Substitutions in an antibody Fv against the Clostridium sigma-D factor

A glutamate near the start of a helix, with two more acidic side chains close by, is the most distinctive residue of this site on RNA polymerase sigma-D factor from Clostridium. Beside it lies a largely nonpolar helical surface. The binder is an antibody Fv, and all of its structures and binding outcomes here are computed, with nothing measured.

Target sequence: MTLKEKDKLKEEVVKKYIPLVKYIASRVIIGKTKYVEYEDLVGYGMVGLMDALEKFDESKGMKFSSYASIRIKGSMIDELRKNSPISKGAMDKLNK

Starting design: VH: DVQLQESGPGLVKPSQSLSLTCTVTGYSVTNTYQKNWIRQFPGNKLEWMGYIFYYGLTFYNPSLKSRISITRDTSKNQFFLQLNSVTTEDTATYYCAIRIRIKHYWGQGTLVTVSA VL: DIVLTQSPTIMSVSPGEKVTLTCSASSSQSIDFVYWYQQKPGSSPKVWIYSTSNLASGVPARFSGSGSGTSYSLTISSMEAEDAASYFCLQPSFLGPTFGGGTKLELK

Computed backbone of the complex, before any changes:
């Protein structure tokens, strides 16, 4: 598979699941617009989505959308923690 | 204090490649925010060219994607633009830019002229 | 691709007048919100309004943003000399952000 073909596949995956990532980002951003832009959360979520595609195991009985949602949100929260002036404990409380 | 500085040749001949470096101080390029290249043509139109994101994920303007490459060197805290097969229509001021939360940081811009 | 159209390219406005700058998208299915940038000669663009209606830090309260779907606007309730600048809208789609063509706002 060429580099150009690989990039096209990534774009197709992003297009298919971007509505899910956008939904999760819209929930995560609540109360945090002072600290993060929505578009950055979407990008963090796309990394989480691709990681979920790599690791998803159908034999475990979970729907992909449920698995991916956990990974997408986790990726957003982890990146927020790395770059936030708020302490880890305060950030975890905000995201509940 | 996050600062971005573009560097590279100000003059490039047609059919050659344009190569620019963005050097970032006050923030690490190893992580999570979009690292963009944007250009402004004579006549003031702005064009988003592409960005490199977390884990090296890249997205490009479709009008450029056959000619553009954006890469990074995390050890030097830099990211790079390469635009191949340039013409005089690629003459523009080139900006690097990053987003950190709600703050957008732009370099001062560098004029690149494509001329024989 | 989403095309953002800003018209007119140049607008001249007297001090104290209300200004409305428009940004129209080529597709009704295409964008959730826009950013607005202000640029003065010799400077890089600065975010002026983010997420359609939120003023960036330091932006005077006479500015406002609104819109949805394919139609967005930036409004200045009363034109001041310092507001003369070029204004660009941006749709910030993850797959392909695009800028509008810009409107140069001049003081008459």
């Amino acid at each position: 598979m060429t580099l150009k073909e690989k990039d096209k596949l990534k774009e197709e995956v992003v297009k298919k699941y971007i509505p899910l990532v956008k939904y999760i980002a819209s929930r995560v951003i609540i109360g945090k617009t002072k600290y993060v832009e929505y578009e950055d959360l979407v990008g963090y979520g796309m990394v989480g989505l691709m990681d979920a595609l790599e690791k998803f195991d159908e034999s475990k009985g979970m729907k992909f959308s449920s698995y991916a949602s956990i990974r997408i949100k986790g990726s957003m929260i982890d990146e927020l923690r790395k770059n936030s002036p708020i302490s880890k404990g305060a950030m975890d409380k905000l995201n509940k | 204090d996050v600062q971005l500085q573009e560097s590279g040749p100000g003059l490039v001949k047609p059919s050659q490649s344009l190569s620019l470096t963005c050097t970032v101080t006050g923030y690490s390029v190893t992580n999570t925010y979009q690292k963009n290249w944007i250009r402004q043509f004579p006549g003031n139109k702005l064009e988003w060219m592409g960005y490199i994101f977390y884990y090296g994920l890249t997205f490009y303007n479709p009008s450029l994607k056959s000619r553009i490459s954006i890469t990074r060197d995390t050890s030097k805290n830099q990211f790079f633009l390469q635009l191949n097969s340039v013409t005089t229509e690629d003459t523009a001021t080139y900006y690097c830019a990053i987003r950190i939360r709600i703050k957008h940081y732009w370099g001062q811009g560098t004029l690149v002229t494509v001329s024989a | 691709d989403i095309v953002l159209t800003q018209s007119p390219t140049i607008m001249s406005v007297s001090p104290g007048e209300k200004v409305t700058l428009t940004c129209s998208a080529s597709s009704s299915q295409s964008i959730d919100f826009v950013y607005w940038y202000q640029q003065k000669p010799g400077s890089s663009p600065k975010v002026w309004i983010y997420s359609t209606s939120n003023l960036a830090s330091g932006v005077p309260a006479r500015f406002s943003g609104s819109g949805s779907g394919t139609s967005y606007s930036l409004t200045i309730s009363s034109m001041e000399a310092e507001d003369a600048a070029s204004y660009f809208c941006l749709q910030p789609s993850f797959l392909g952000p695009t800028f509008g063509g810009g409107t140069k706002l001049e003081l008459k």

Numbering is sequential along each chain. Binder residues carry the label VH or VL, and unlabelled residues belong to the target. Initially, VH Arg99 and VL Tyr35 engage that glutamate, Glu39, and its neighbour Glu37, while VH Phe53 and VL Phe94 rest on the nonpolar surface. Each round modifies the running best and is compared with it.

Round 1. With phenylalanine in place of VH Asn31, the modelled interface is about as stable as before. Neither side chain makes a steady contact from this CDR-H1 position, so the ring apparently has nothing to bury itself against. The starting design is retained.

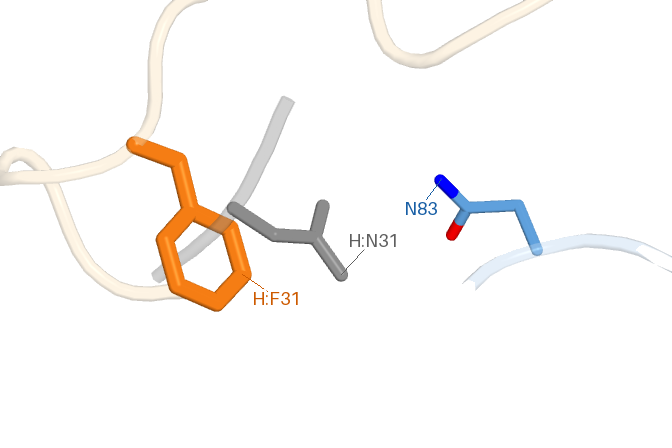
Phenylalanine in place of VH Asn31 near target Asn83, with the old side chain gray, the new one orange and the target blue. Throughout, dashed lines are the polar contacts of just the one model drawn; the text counts only contacts that most of the models share.

Round 2. With asparagine in place of VH Thr32, predicted binding is on par with the running best. Threonine only brushes Tyr44 and Glu79, whereas asparagine lies against both and hydrogen-bonds to Glu79. The bond may merely replace one with water, and the substitution is dropped.

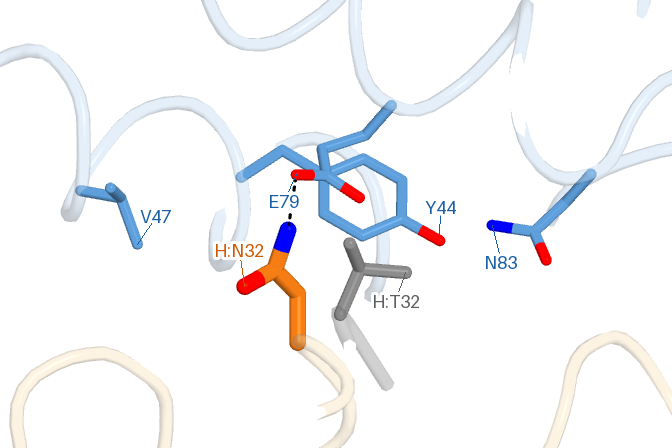
Asparagine in place of VH Thr32, with target Tyr44, Val47, Glu79 and Asn83.

Round 3. Asparagine in place of VH Phe53, together with histidine in place of VH Ile102, sends predicted affinity sharply down. The original residues cover Gly43 and Val47, and Glu37, respectively, but the variant cannot be placed reliably on the target. Losing nonpolar surface is a possible cause, although neither substitution can be singled out.

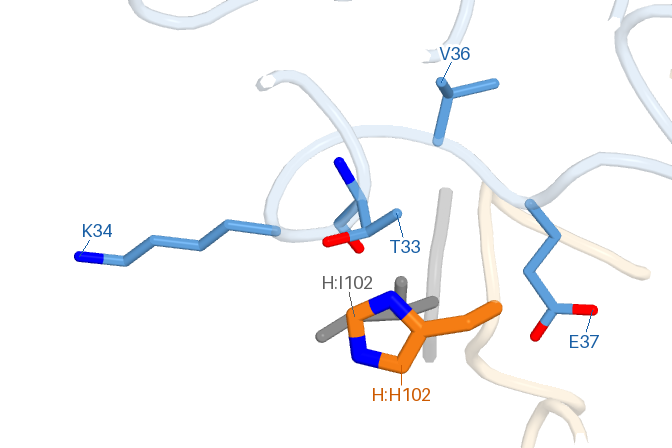
Histidine in place of VH Ile102, laid onto the earlier design's pose, with target Thr33, Lys34, Val36 and Glu37.

Round 4. As a result of isoleucine in place of VH Phe53 and tyrosine in place of VL Phe94, much predicted affinity is lost. Again the binding position is uncertain. Isoleucine offers no flat ring to Gly43, and tyrosine would bring a hydroxyl toward Val14 and Met46, where VL Phe94 sits. Either could be responsible.

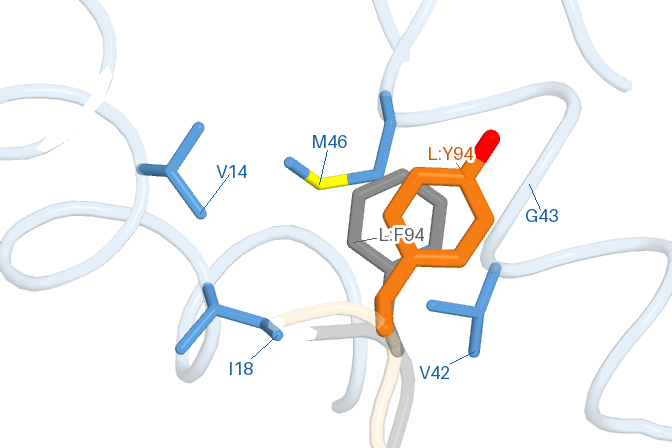
Tyrosine in place of VL Phe94, with target Val14, Ile18, Val42, Gly43 and Met46.

Round 5. With arginine in place of VL Phe33, the complex is predicted to be more stable. This CDR-L1 residue keeps its contact with Tyr38 but stops packing against Glu39, and VL Leu95 leaves Val14. The contacts alone do not explain the gain, though a positive charge should suit the nearby carboxylates. This variant becomes the running best.

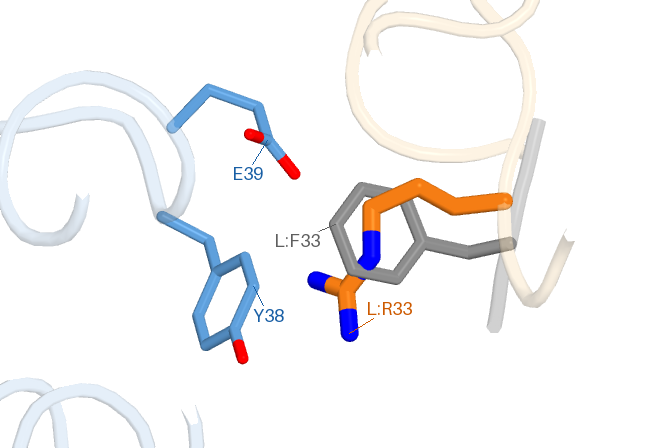
Arginine in place of VL Phe33, with target Tyr38 and Glu39.

Round 6. With leucine in place of VL Phe94, the Fv is expected to bind less well. Phenylalanine in CDR-L3 spans Val14 and Met46, while leucine reaches only Met46. The smaller side chain probably leaves part of the nonpolar surface uncovered, and a new contact between VH Tyr33 and Asp40 does not compensate.

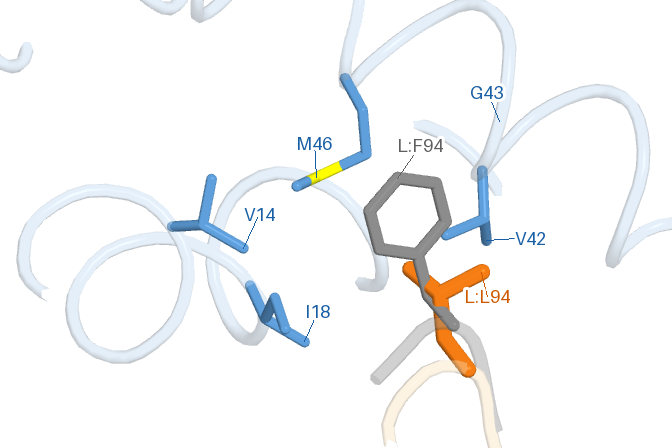
Leucine in place of VL Phe94, with target Val14, Ile18, Val42, Gly43 and Met46.

Round 7. With leucine in place of VH Tyr33 and serine in place of VL Tyr50, the modelled interface is more stable. Leucine holds Tyr44 and adds Gly43, while the framework serine hydrogen-bonds to Glu37, against which the tyrosine had rested. VH Tyr55, VH Leu57 and VH Arg101 gain contacts with Val47, Asp7 and Glu79, respectively. Removing bulk may let the Fv settle closer. The credit cannot be divided, and both substitutions are carried forward.

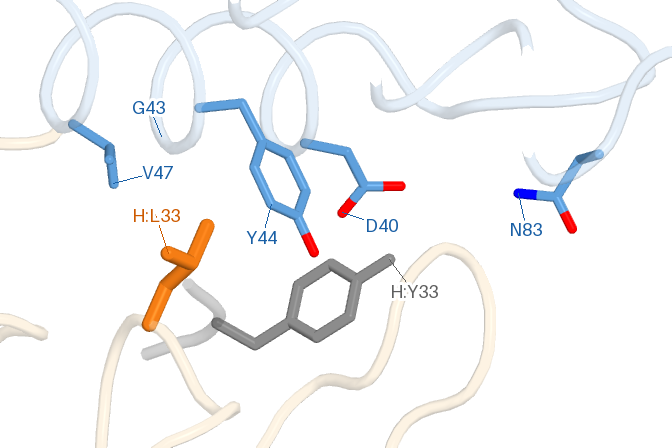
Leucine in place of VH Tyr33, with target Asp40, Gly43, Tyr44, Val47 and Asn83.

Round 8. With lysine in place of VH Arg99 and histidine in place of VL Ile31, predicted binding is worse than that of the running best. In CDR-H3, arginine now lies against Glu39 and pairs with Asp40; lysine pairs with Glu37 and Asp40. Histidine meets Ser26 and Tyr38, where isoleucine had no steady partner. Contacts with Val47, Asp7 and Val36 disappear elsewhere, so the local additions may come at the expense of overall fit.

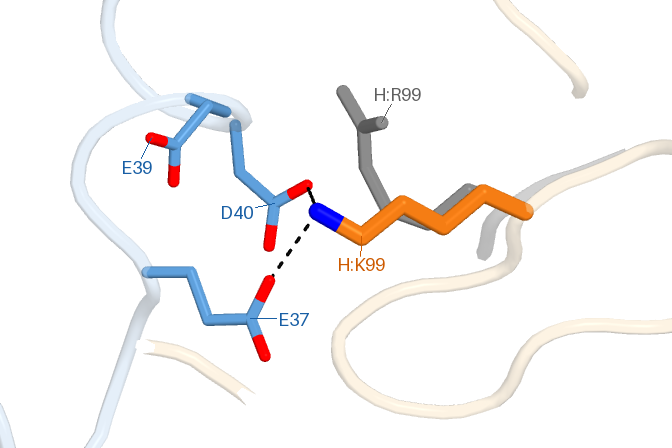
Lysine in place of VH Arg99, with target Glu37, Glu39 and Asp40.

Round 9. Leucine in place of VH Phe53, combined with histidine in place of VL Ile31, lowers predicted affinity greatly. The CDR-H2 phenylalanine rests on Met46 in the running best, but leucine only grazes Val47. Histidine again meets Ser26 and Tyr38, and contacts with Met50, Asp7 and Glu79 are lost as others form. Since the same histidine accompanied a smaller loss in round 8, the missing ring is the stronger suspect.

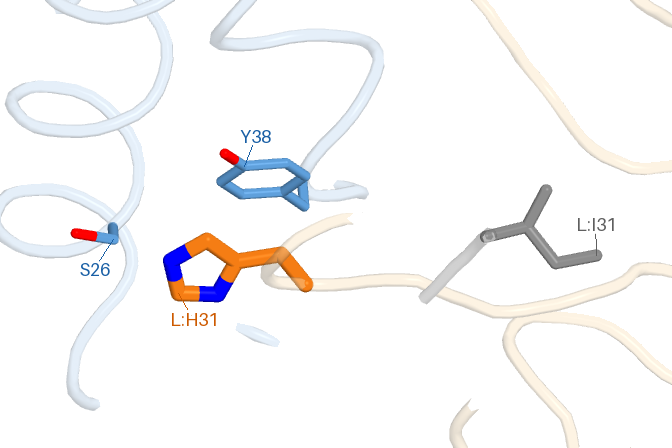
Histidine in place of VL Ile31, with the old binder laid onto the new pose beside target Ser26 and Tyr38.

Round 10. As a result of leucine in place of VH Phe53 and lysine in place of VH Arg99, predicted affinity falls steeply. Leucine again gives up Met46, lysine pairs with Glu37 and Asp40, and the salt bridge from VL Asp32 to Lys22 breaks. Two large losses now share this leucine, suggesting that it cannot fill the ring's space, although it is never tested alone.

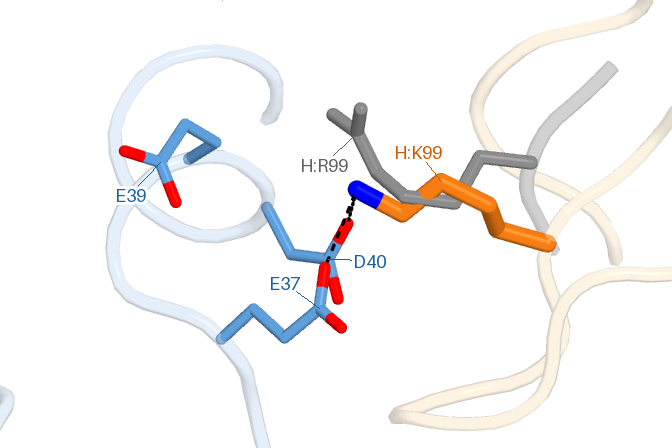
Lysine in place of VH Arg99, with target Glu37, Glu39 and Asp40.

Round 11. With tryptophan in place of VH Phe53 and methionine in place of VH Tyr55, the modelled complex is about equally stable. Tryptophan extends from Met46 to Val47 and Met50. Methionine keeps Met50 but trades Val47 and a hydrogen bond to Asp51 for Lys10 and Glu54, while VH Leu33 leaves Gly43 and Tyr44. A larger aromatic ring seems tolerated, with gains and losses roughly cancelling. The running best is unchanged.

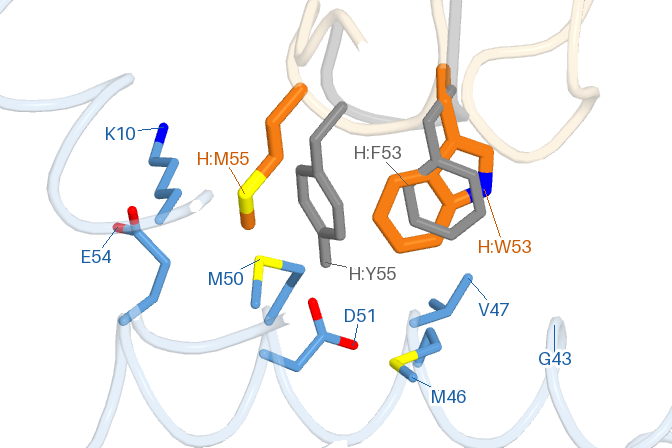
Tryptophan in place of VH Phe53 and methionine in place of VH Tyr55, with target Lys10, Gly43, Met46, Val47, Met50, Asp51 and Glu54.

Round 12. With leucine in place of VL Phe94 and glutamate in place of VL Leu95, the Fv is expected to bind far less well. The new leucine keeps Val42 and touches Glu39 but loses Val14 and Met46. Glutamate abandons Lys15 and Ile18 to pair with Lys22, which VL Asp32 releases. One salt bridge thus replaces another while nonpolar packing shrinks, a likely reason for the loss.

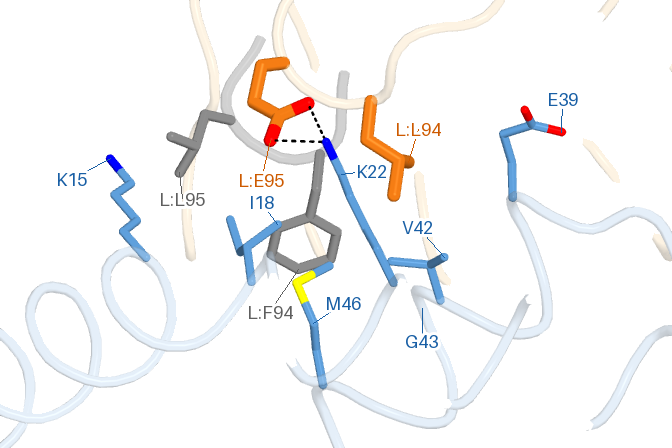
Leucine in place of VL Phe94 and glutamate in place of VL Leu95, with target Lys15, Ile18, Lys22, Glu39, Val42, Gly43 and Met46.

Round 13. With histidine in place of VH Arg99 and leucine in place of VL Tyr35, the modelled interface is less stable. Histidine, usually uncharged, offers Asp40 a hydrogen bond where arginine made a salt bridge. Leucine cannot reproduce the tyrosine's hydrogen bonds to Glu37 and Glu39. A salt bridge from VL Arg33 to Glu39, present in the running best, also disappears. The acidic cluster is probably left short of partners.

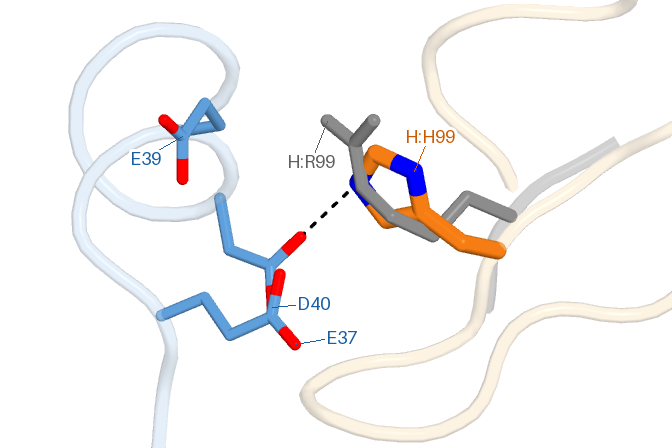
Histidine in place of VH Arg99, with target Glu37, Glu39 and Asp40.

Round 14. With aspartate in place of VH Tyr54 and glutamine in place of VL Leu95, predicted binding falls below that of the running best. Aspartate nearly loses the tyrosine's contact with Val47, and glutamine keeps Ile18 but not Lys15. The salt bridge to Lys22 is also lost. Reduced nonpolar packing or added negative charge near an acidic surface could each contribute.

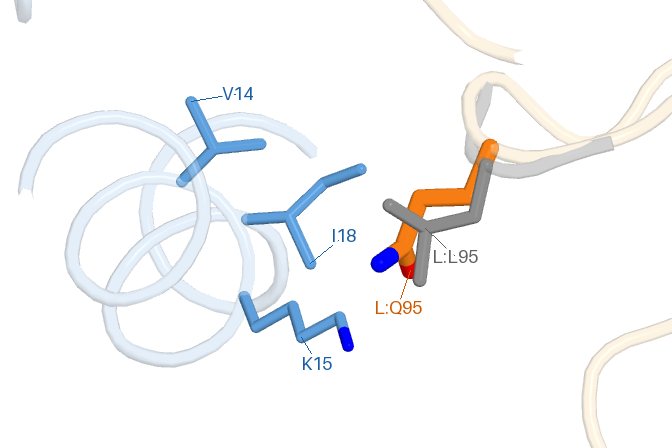
Glutamine in place of VL Leu95, with target Val14, Lys15 and Ile18.

Round 15. Lysine in place of VH Tyr54, together with leucine in place of VH Tyr55, raises predicted affinity. Lysine only skims Val47, where tyrosine had packed. Leucine retains Val47 and Met50 but gives up the hydrogen bond to Asp51. Meanwhile VH Phe53 gains Val47 and VH Leu33 gains Asp40, so removing two rings may let their neighbours fit better. Lysine might also suit the nearby Asp51, though no salt bridge appears. Both substitutions enter the running best.

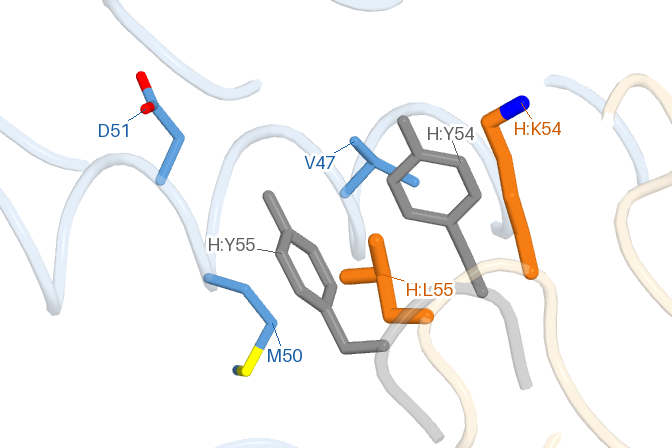
Lysine in place of VH Tyr54 and leucine in place of VH Tyr55, with target Val47, Met50 and Asp51.

Round 16. As a result of tryptophan in place of VH Leu57 and lysine in place of VH Arg99, predicted affinity is lost. Tryptophan keeps Lys10 and exchanges Asp7 for Met50. Lysine preserves the salt bridges to Glu37 and Asp40 but not arginine's packing against Glu37. VL Phe94 leaves Val42, and VL Leu95 shifts from Ile18 to Val14. Arginine's broad guanidinium group may fit the cluster better, but the tryptophan could equally be the cause.

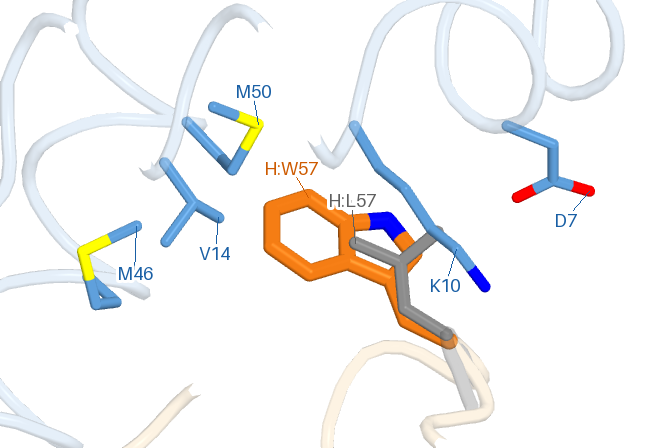
Tryptophan in place of VH Leu57, with target Asp7, Lys10, Val14, Met46 and Met50.

Round 17. With tyrosine in place of VH Ile102 and tyrosine in place of VL Arg33, the complex is predicted to be less stable. The VH tyrosine keeps Val36 and Glu37 and adds hydrogen bonds to the backbone of Lys34 and Val36. The VL tyrosine keeps Tyr38 but forfeits the salt bridge to Glu39. Hydrogen bonds from VH His104 to Glu37 and from VL Tyr35 to Glu39 also vanish. As in round 5, positive charge seems to suit VL position 33 better than a ring.

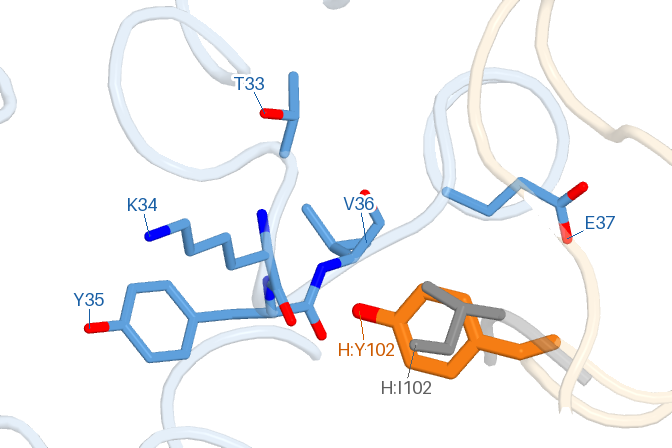
Tyrosine in place of VH Ile102, with target Thr33, Lys34, Tyr35, Val36 and Glu37.

The best design overall is that of round 15, which carries VH Leu33, VH Lys54, VH Leu55, VL Arg33 and VL Ser50. Its interface is modelled with confidence, and it is predicted to bind far better than the starting design.

Final design: VH: DVQLQESGPGLVKPSQSLSLTCTVTGYSVTNTLQKNWIRQFPGNKLEWMGYIFKLGLTFYNPSLKSRISITRDTSKNQFFLQLNSVTTEDTATYYCAIRIRIKHYWGQGTLVTVSA VL: DIVLTQSPTIMSVSPGEKVTLTCSASSSQSIDRVYWYQQKPGSSPKVWISSTSNLASGVPARFSGSGSGTSYSLTISSMEAEDAASYFCLQPSFLGPTFGGGTKLELK

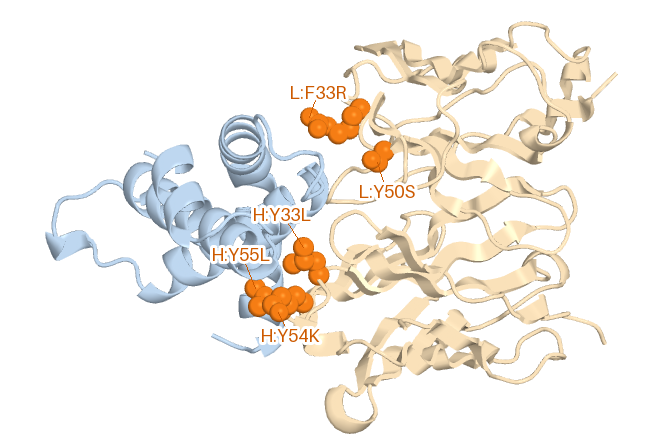
The whole final complex, with the target pale blue, the binder pale orange and the side chains that differ from the start as orange spheres.

Against this target, the predictions favor positive charges and hydrogen-bond donors around Glu37, Glu39 and Asp40, supplied by VH Arg99, VL Arg33, VL Tyr35 and VH His104. VL Arg33 has the clearest support, being the only gain from a single substitution. At the edge of the site, VL Asp32 answers Lys22.

On the nonpolar surface, they favor an aromatic ring at VH position 53, over Gly43, Met46 and Val47, and phenylalanine at VL position 94, over Val14, Val42 and Met46. Leucines at VH positions 33, 55 and 57 and VL position 95 complete the packing. The changes to avoid are smaller side chains at the two aromatic positions, polar residues at VL position 95, and lysine or histidine in place of VH Arg99, although most of this evidence comes from paired substitutions. A new contact is not enough to justify a change, since several variants make one and still have lower predicted affinity.